User: The target is an archaeal thioredoxin: MMEELTEREEVISSPITVTDSSFDGVIAKYPLVVIDCWATWCAPCRMIAPTIDAMAKDYAGRIVFGKLNVDENPIISRRYRIMSIPTLLIFKDGRLVDQIVGAVPREIIEQTLRRYM

The starting minibinder is: SEAARRRRRLRLYRRSLEAPERKLRRFGSLPGVREFYRELLRDLFRDIVAYLRRIDPAAARRAERMTRRFLRTGDLDAGIAEFMALLDEVLAAQ

Co-folded model of the target and the binder:
Amino acid sequence: MMEELTEREEVISSPITVTDSSFDGVIAKYPLVVIDCWATWCAPCRMIAPTIDAMAKDYAGRIVFGKLNVDENPIISRRYRIMSIPTLLIFKDGRLVDQIVGAVPREIIEQTLRRYM
Amino acid sequence: SEAARRRRRLRLYRRSLEAPERKLRRFGSLPGVREFYRELLRDLFRDIVAYLRRIDPAAARRAERMTRRFLRTGDLDAGIAEFMALLDEVLAAQ
Repeated sequence: MMEELTEREEVISSPITVTDSSFDGVIAKYPLVVIDCWATWCAPCRMIAPTIDAMAKDYAGRIVFGKLNVDENPIISRRYRIMSIPTLLIFKDGRLVDQIVGAVPREIIEQTLRRYM
Repeated sequence: SEAARRRRRLRLYRRSLEAPERKLRRFGSLPGVREFYRELLRDLFRDIVAYLRRIDPAAARRAERMTRRFLRTGDLDAGIAEFMALLDEVLAAQ
């Protein structure tokens, strides 16, 4: 018996690119979303990028990770007053519930996220 | 303007040094956290040096010496303080 794949069967397991135009749709679609606000010139951003990649895989089906380039996406950057990078914005059920300002080790990110899981 | 873009980048680098200082005070006793910030600062200092080479070669040479000292000593607080002071100097000369 052939089963057709549905939306639920395609689990997001790597960070998705988020833009000014796609942002609202992404945070509304998934129950728990973490947005990594970054820029290419930001060494702390580059340092945590592998952690974000790994967590997107490890938490597939439970947390969606998105990446928002603040140089390319001024609307969302201004809306959430992103004054320092990296900043992780944490959305639950479409609402900003927390944020992590500055690069931290994975354990600290996980400790924060457990509050919302 | 180019001068305005230069000042913006320098200010953002300057602000990038504040988060490690605060995080080290809060989490510095946890296993692996000081090593995390040592690596982060090494990469950040190298990025700052590369940028200064383009806009202020004398400051870049100072930053290179500061980076070598940091790599030799591993002194996170001194490295942060020295780079903050250098960036404040470069900004003031703009």

Every verdict on binding here comes from assessing computed structures, not from measurement. Is the binder substitution D47Q neutral as far as binding goes?

Advisor: No, it is predicted to be detrimental. D47 forms a salt bridge with target R46. Q47 instead hydrogen-bonds to the backbone of target W41 and A43 and rests against C42 and A43. Binder L40 gains contact with target A103, while binder K23 loses its hydrogen bond to the target V101 backbone. Which change matters is unclear, and the starting design remains the incumbent.

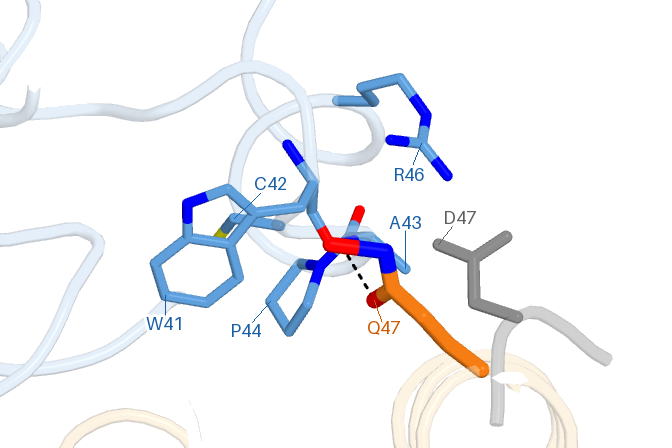
D47Q is shown with the old side chain gray, the new one orange, and target W41, C42, A43, P44 and R46 blue. Throughout, dashed lines are the polar contacts of just the one model drawn; the text counts only contacts that most of the models share.

User: Does Y13F tend to improve or spoil binding?

Advisor: It tends to spoil predicted binding. Y13 only grazes target W41, whereas F13 packs against it. The hydroxyl may be worth more than the added packing, so Y13 stays.

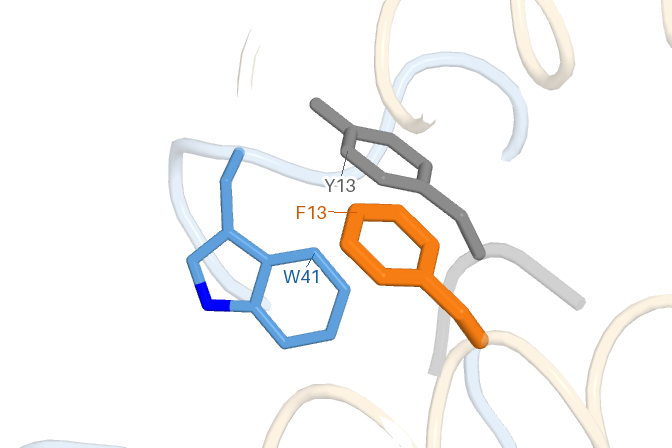
Y13F is shown beside target W41.

User: Is complex formation favoured or disfavoured by L12F/K23W?

Advisor: Strongly favoured in the predictions, and this mutant becomes the incumbent. In helix 1, L12 contacts target W41, while F12 also reaches M83, S84 and I85. W23 keeps the lysine's contact with target V104 and hydrogen bond to the V101 backbone, and adds I100 and I108. Both rings plausibly bury more hydrophobic surface, though neither can be credited alone.

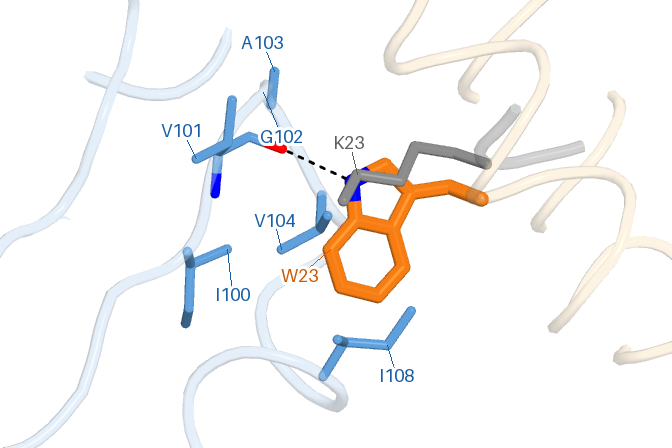
K23W is shown with target I100, V101, V104 and I108.

User: How does L44E compare with the incumbent in affinity?

Advisor: It is predicted to outperform it, and E44 is carried forward. Leucine and glutamate at this helix 2 position both lie against target P44, and binder S16 loses a hydrogen bond to the target I85 backbone. These contacts do not explain the gain.

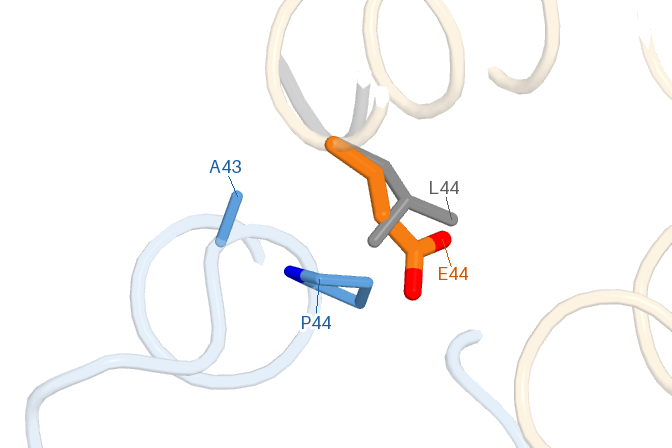
L44E is shown beside target A43 and P44.

User: True or false: the R5A mutant binds less tightly than the incumbent.

Advisor: False; predicted binding is roughly equal. Neither side chain makes a lasting target contact from this spot in helix 1, which probably explains the tolerance. Binder F12 picks up target I82 without evident benefit, and R5 stays.

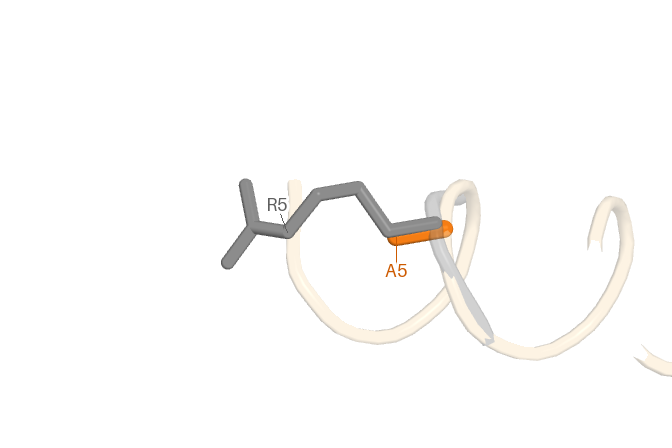
R5A is shown with no target residue near enough to draw.

User: Is R8I a neutral change?

Advisor: No, it is modelled as detrimental, so R8 is kept. The arginine forms a salt bridge with target D71 and a hydrogen bond to the V70 backbone. Isoleucine makes neither, and binder F12 loses target S84. The site seems to suit a long, positively charged hydrogen-bond donor.

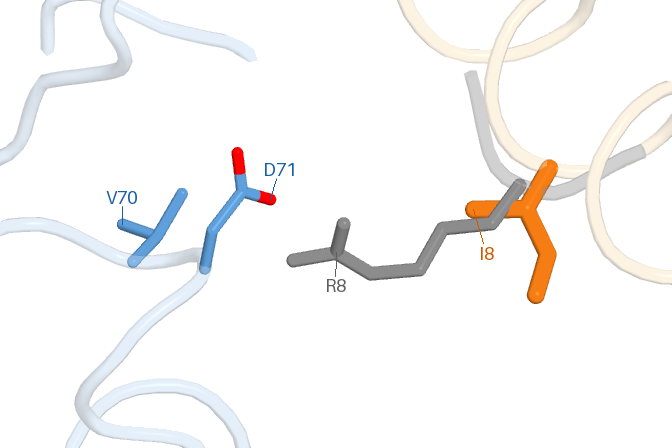
R8I is shown with target V70 and D71.

User: Does R9K/F12Y/D43M improve or spoil binding?

Advisor: It is expected to spoil it, and the incumbent stands. K9 loses the arginine's packing on target W41, while Y12 retains only W41 of the phenylalanine's four partners. Binder R8 loses its salt bridge, and binder Y13 loses the packing and backbone hydrogen bond it now has with target W41. In helix 2, M43 rests on target A43 and M47 where D43 only brushes A43, and binder E39 gains target M47. The helix 1 losses apparently outweigh these additions.

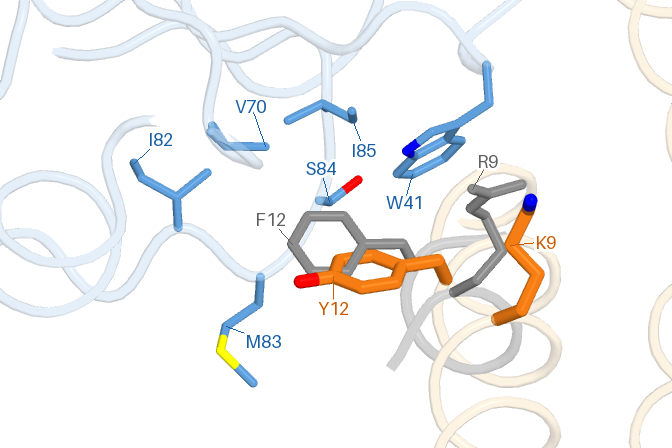
F12Y and R9K are shown with target W41, V70 and I82 through I85.

User: Is complex formation favoured or disfavoured by F12Y alone?

Advisor: Disfavoured, according to the predictions. Tyrosine keeps target W41 and I85 but gives up M83 and S84. Its hydroxyl may be hard to accommodate against this largely nonpolar patch. F12 stays.

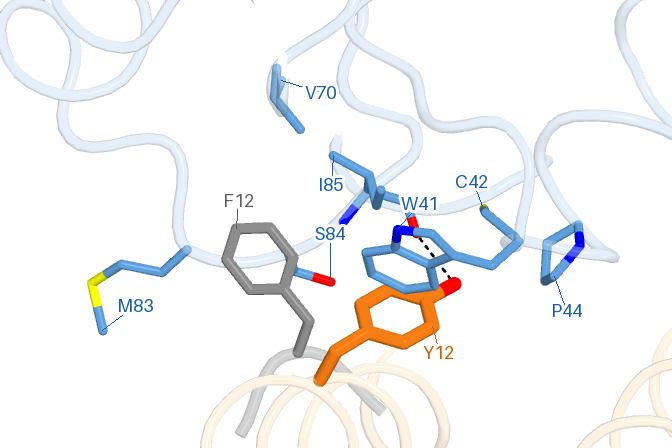
F12Y is shown with target residues including W41, M83, S84 and I85.

User: How does S16N/D47I compare with the incumbent in affinity?

Advisor: It is predicted to fall far short and is dropped. N16 hydrogen-bonds to the target I85 backbone, where S16 only skims S84 and I85. I47 packs against target A43 but lacks the aspartate's hydrogen bond to that backbone and its salt bridge with R46. Binder Y13 also loses its hydrogen bond to target W41. The lost polar contacts may contribute, but the two substitutions cannot be separated.

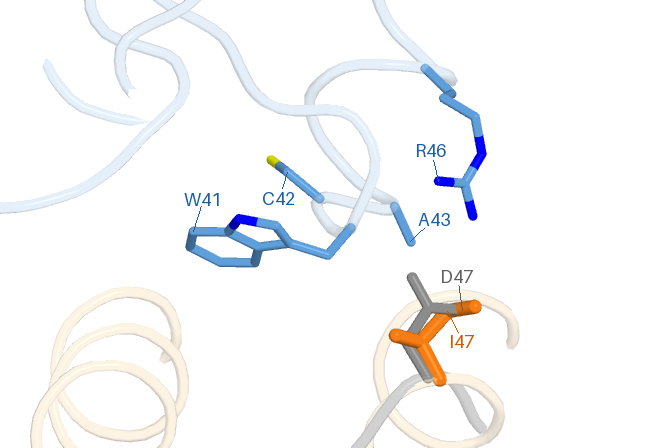
D47I is shown with target W41, C42, A43 and R46.

User: True or false: the F36I mutant binds less tightly than the incumbent.

Advisor: True, predicted binding is much weaker, so F36 stays. From helix 2, its ring spans target M47, A103, V104 and P105, whereas isoleucine hardly reaches M47 and P105. The smaller, branched side chain probably leaves this hydrophobic patch underfilled.

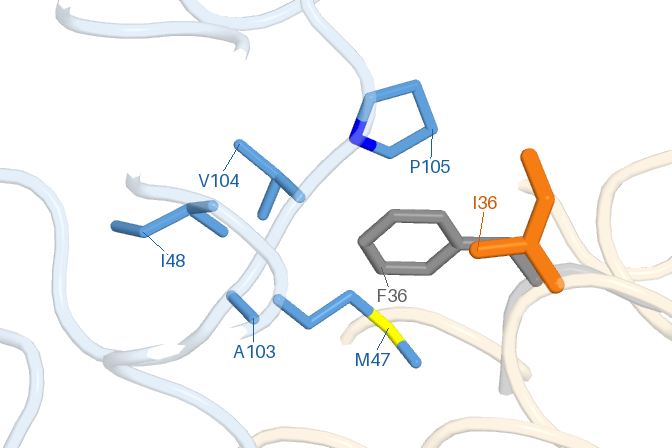
F36I is shown with target M47, I48, A103, V104 and P105.

User: Is F12R/L40P/D47G neutral for binding?

Advisor: No, it is predicted to be severely detrimental and is discarded. The mutant cannot be placed reliably on the target, so its contacts are unknown. It replaces the F12 ring, the L40 side chain that covers target P44 and M47, and the aspartate paired with target R46. A charge in a nonpolar site could hurt, and proline and glycine could destabilise helix 2.

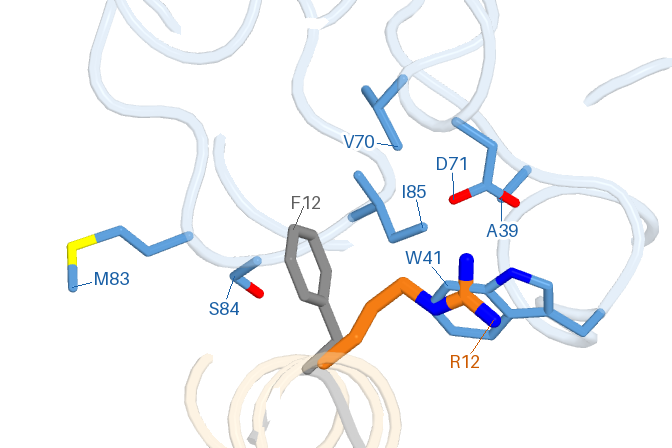
F12R is shown with the mutant laid onto the incumbent's pose, near target W41, V70, D71, M83, S84 and I85.

User: Does Y13R/F36M tend to improve or spoil binding?

Advisor: It tends to spoil modelled binding, so neither substitution is kept. R13 still leans on target W41 but lacks the tyrosine's hydrogen bond to its backbone. M36 holds target V104 and P105 but misses M47 and A103, and binder D47 loses its hydrogen bond to target A43. Binder F12 gains target I82 and binder S16 bonds to the target I85 backbone, seemingly too little to compensate.

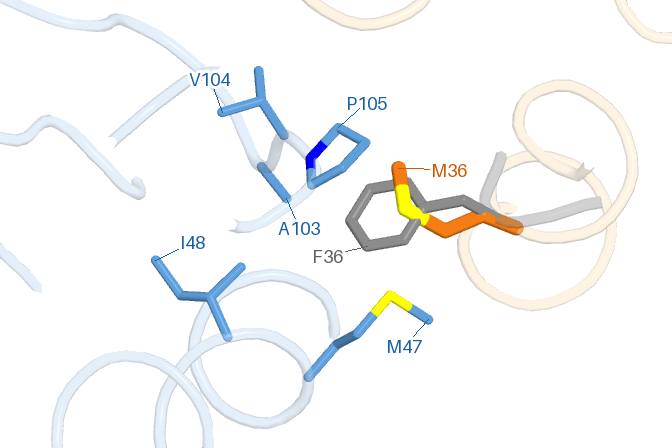
F36M is shown with target M47, I48, A103, V104 and P105.

User: Is complex formation favoured or disfavoured by Y37I/E44V/D47I?

Advisor: Heavily disfavoured in the predictions, leaving the incumbent in place. No dependable bound arrangement emerges. Isoleucine side chains cannot reproduce the hydrogen bond from Y37 to the target A103 backbone or the polar contacts of D47, and valine replaces the glutamate lying on target P44. Three beta-branched residues may also weaken helix 2.

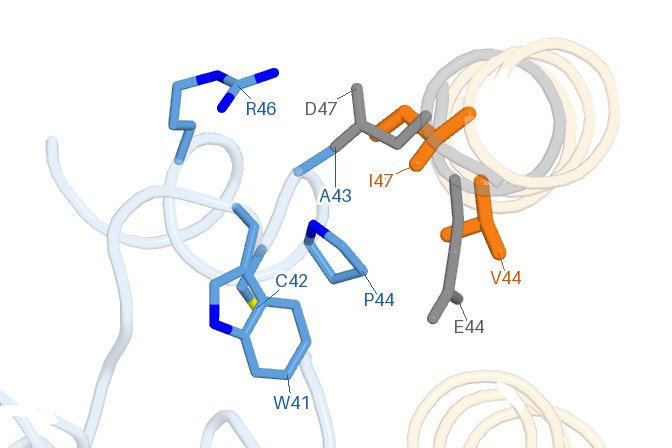
D47I and E44V are shown with target W41, C42, A43, P44 and R46.

User: How does D47A/M66L/L76M compare with the incumbent in affinity?

Advisor: Its predicted affinity is higher, and it becomes the incumbent. A47 only brushes target A43, giving up both the backbone hydrogen bond and the R46 salt bridge. Binder positions 66 and 76, in helices 3 and 4, have no persistent target contact before or after. Meanwhile, binder F12 gains target I82 and binder S16 bonds to the target I85 backbone. The binder may settle differently, but no single substitution can take the credit.

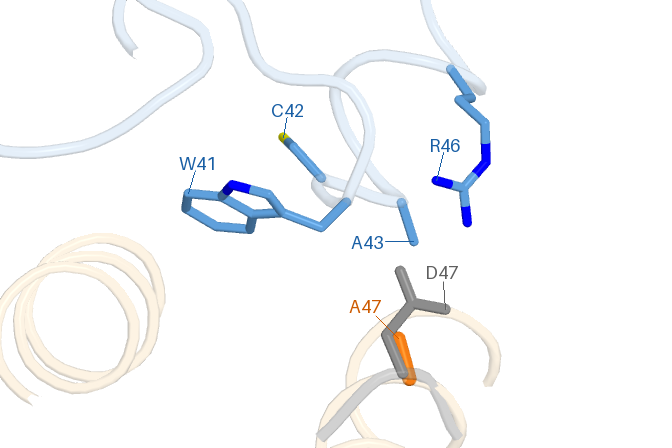
D47A is shown with target W41, C42, A43 and R46.

User: True or false: R8A/R22A/F27K binds less tightly than the incumbent.

Advisor: True, it is predicted to bind far less tightly and is set aside. A8 loses the arginine's links to target V70 and D71, and A22 loses a glancing contact with target V101. K27 still meets target I108, but puts a charge where F27 offers a nonpolar ring. Binder F12 also loses target I82 and I85, and binder S16 its hydrogen bond, suggesting that helix 1 loosens along its length.

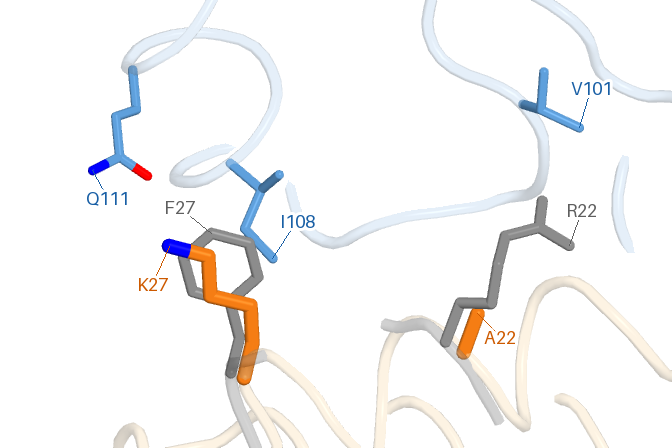
F27K and R22A are shown with target V101, I108 and Q111.

User: Is E44D a neutral change?

Advisor: Yes, it is essentially neutral in the predictions. Both acidic side chains sit against target P44, so the shorter one appears sufficient. Binder S16 adds a hydrogen bond to target S84 without clear benefit, and E44 stays.

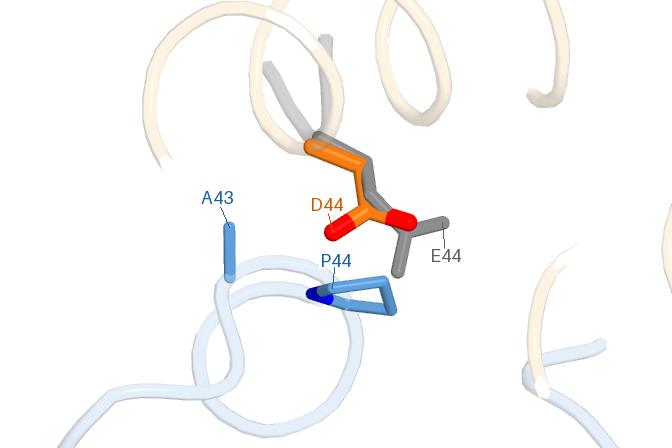
E44D is shown beside target A43 and P44.

User: Which design is best overall?

Advisor: The one carrying L12F/K23W/L44E/D47A/M66L/L76M, which has a confidently modelled interface and is predicted to bind far better than the start: SEAARRRRRLRFYRRSLEAPERWLRRFGSLPGVREFYRELLRDEFRAIVAYLRRIDPAAARRAERLTRRFLRTGDMDAGIAEFMALLDEVLAAQ

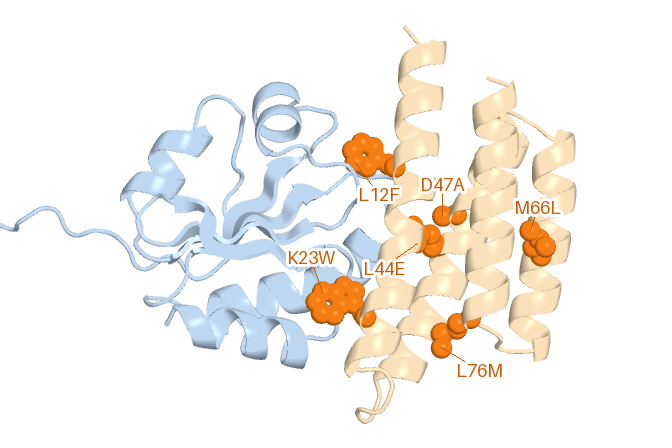
The final complex is shown with the target pale blue, the binder pale orange, and side chains that differ from the start as orange spheres.

User: What does this target want from a binder?

Advisor: The predictions favour two helices that lay large nonpolar side chains across the target's hydrophobic surface. Binder F12 covers target W41 and the I82 to I85 loop, binder W23 covers target I100, V104 and I108, and binder F36 spans target M47 and A103 to P105. Binder F27 adds packing on target I108, as does binder L40 on target P44 and M47.

Around these, the favoured design pairs binder R8 with target D71, while binder Y13, S16 and Y37 hydrogen-bond to the target backbone at W41, I85 and A103, respectively. Binder position 44 accepts either acidic residue. The salt bridge from binder position 47 is dispensable, at least with alanine alongside M66L/L76M, whereas glutamine there fares worse, as do both combinations containing isoleucine.

The predictions argue against adding a hydroxyl at binder position 12, removing the one at 13, or giving up the arginine at 8 or the ring at 36. Proline, glycine or several beta-branched residues in helix 2 also look best avoided, though that evidence comes only from combined substitutions.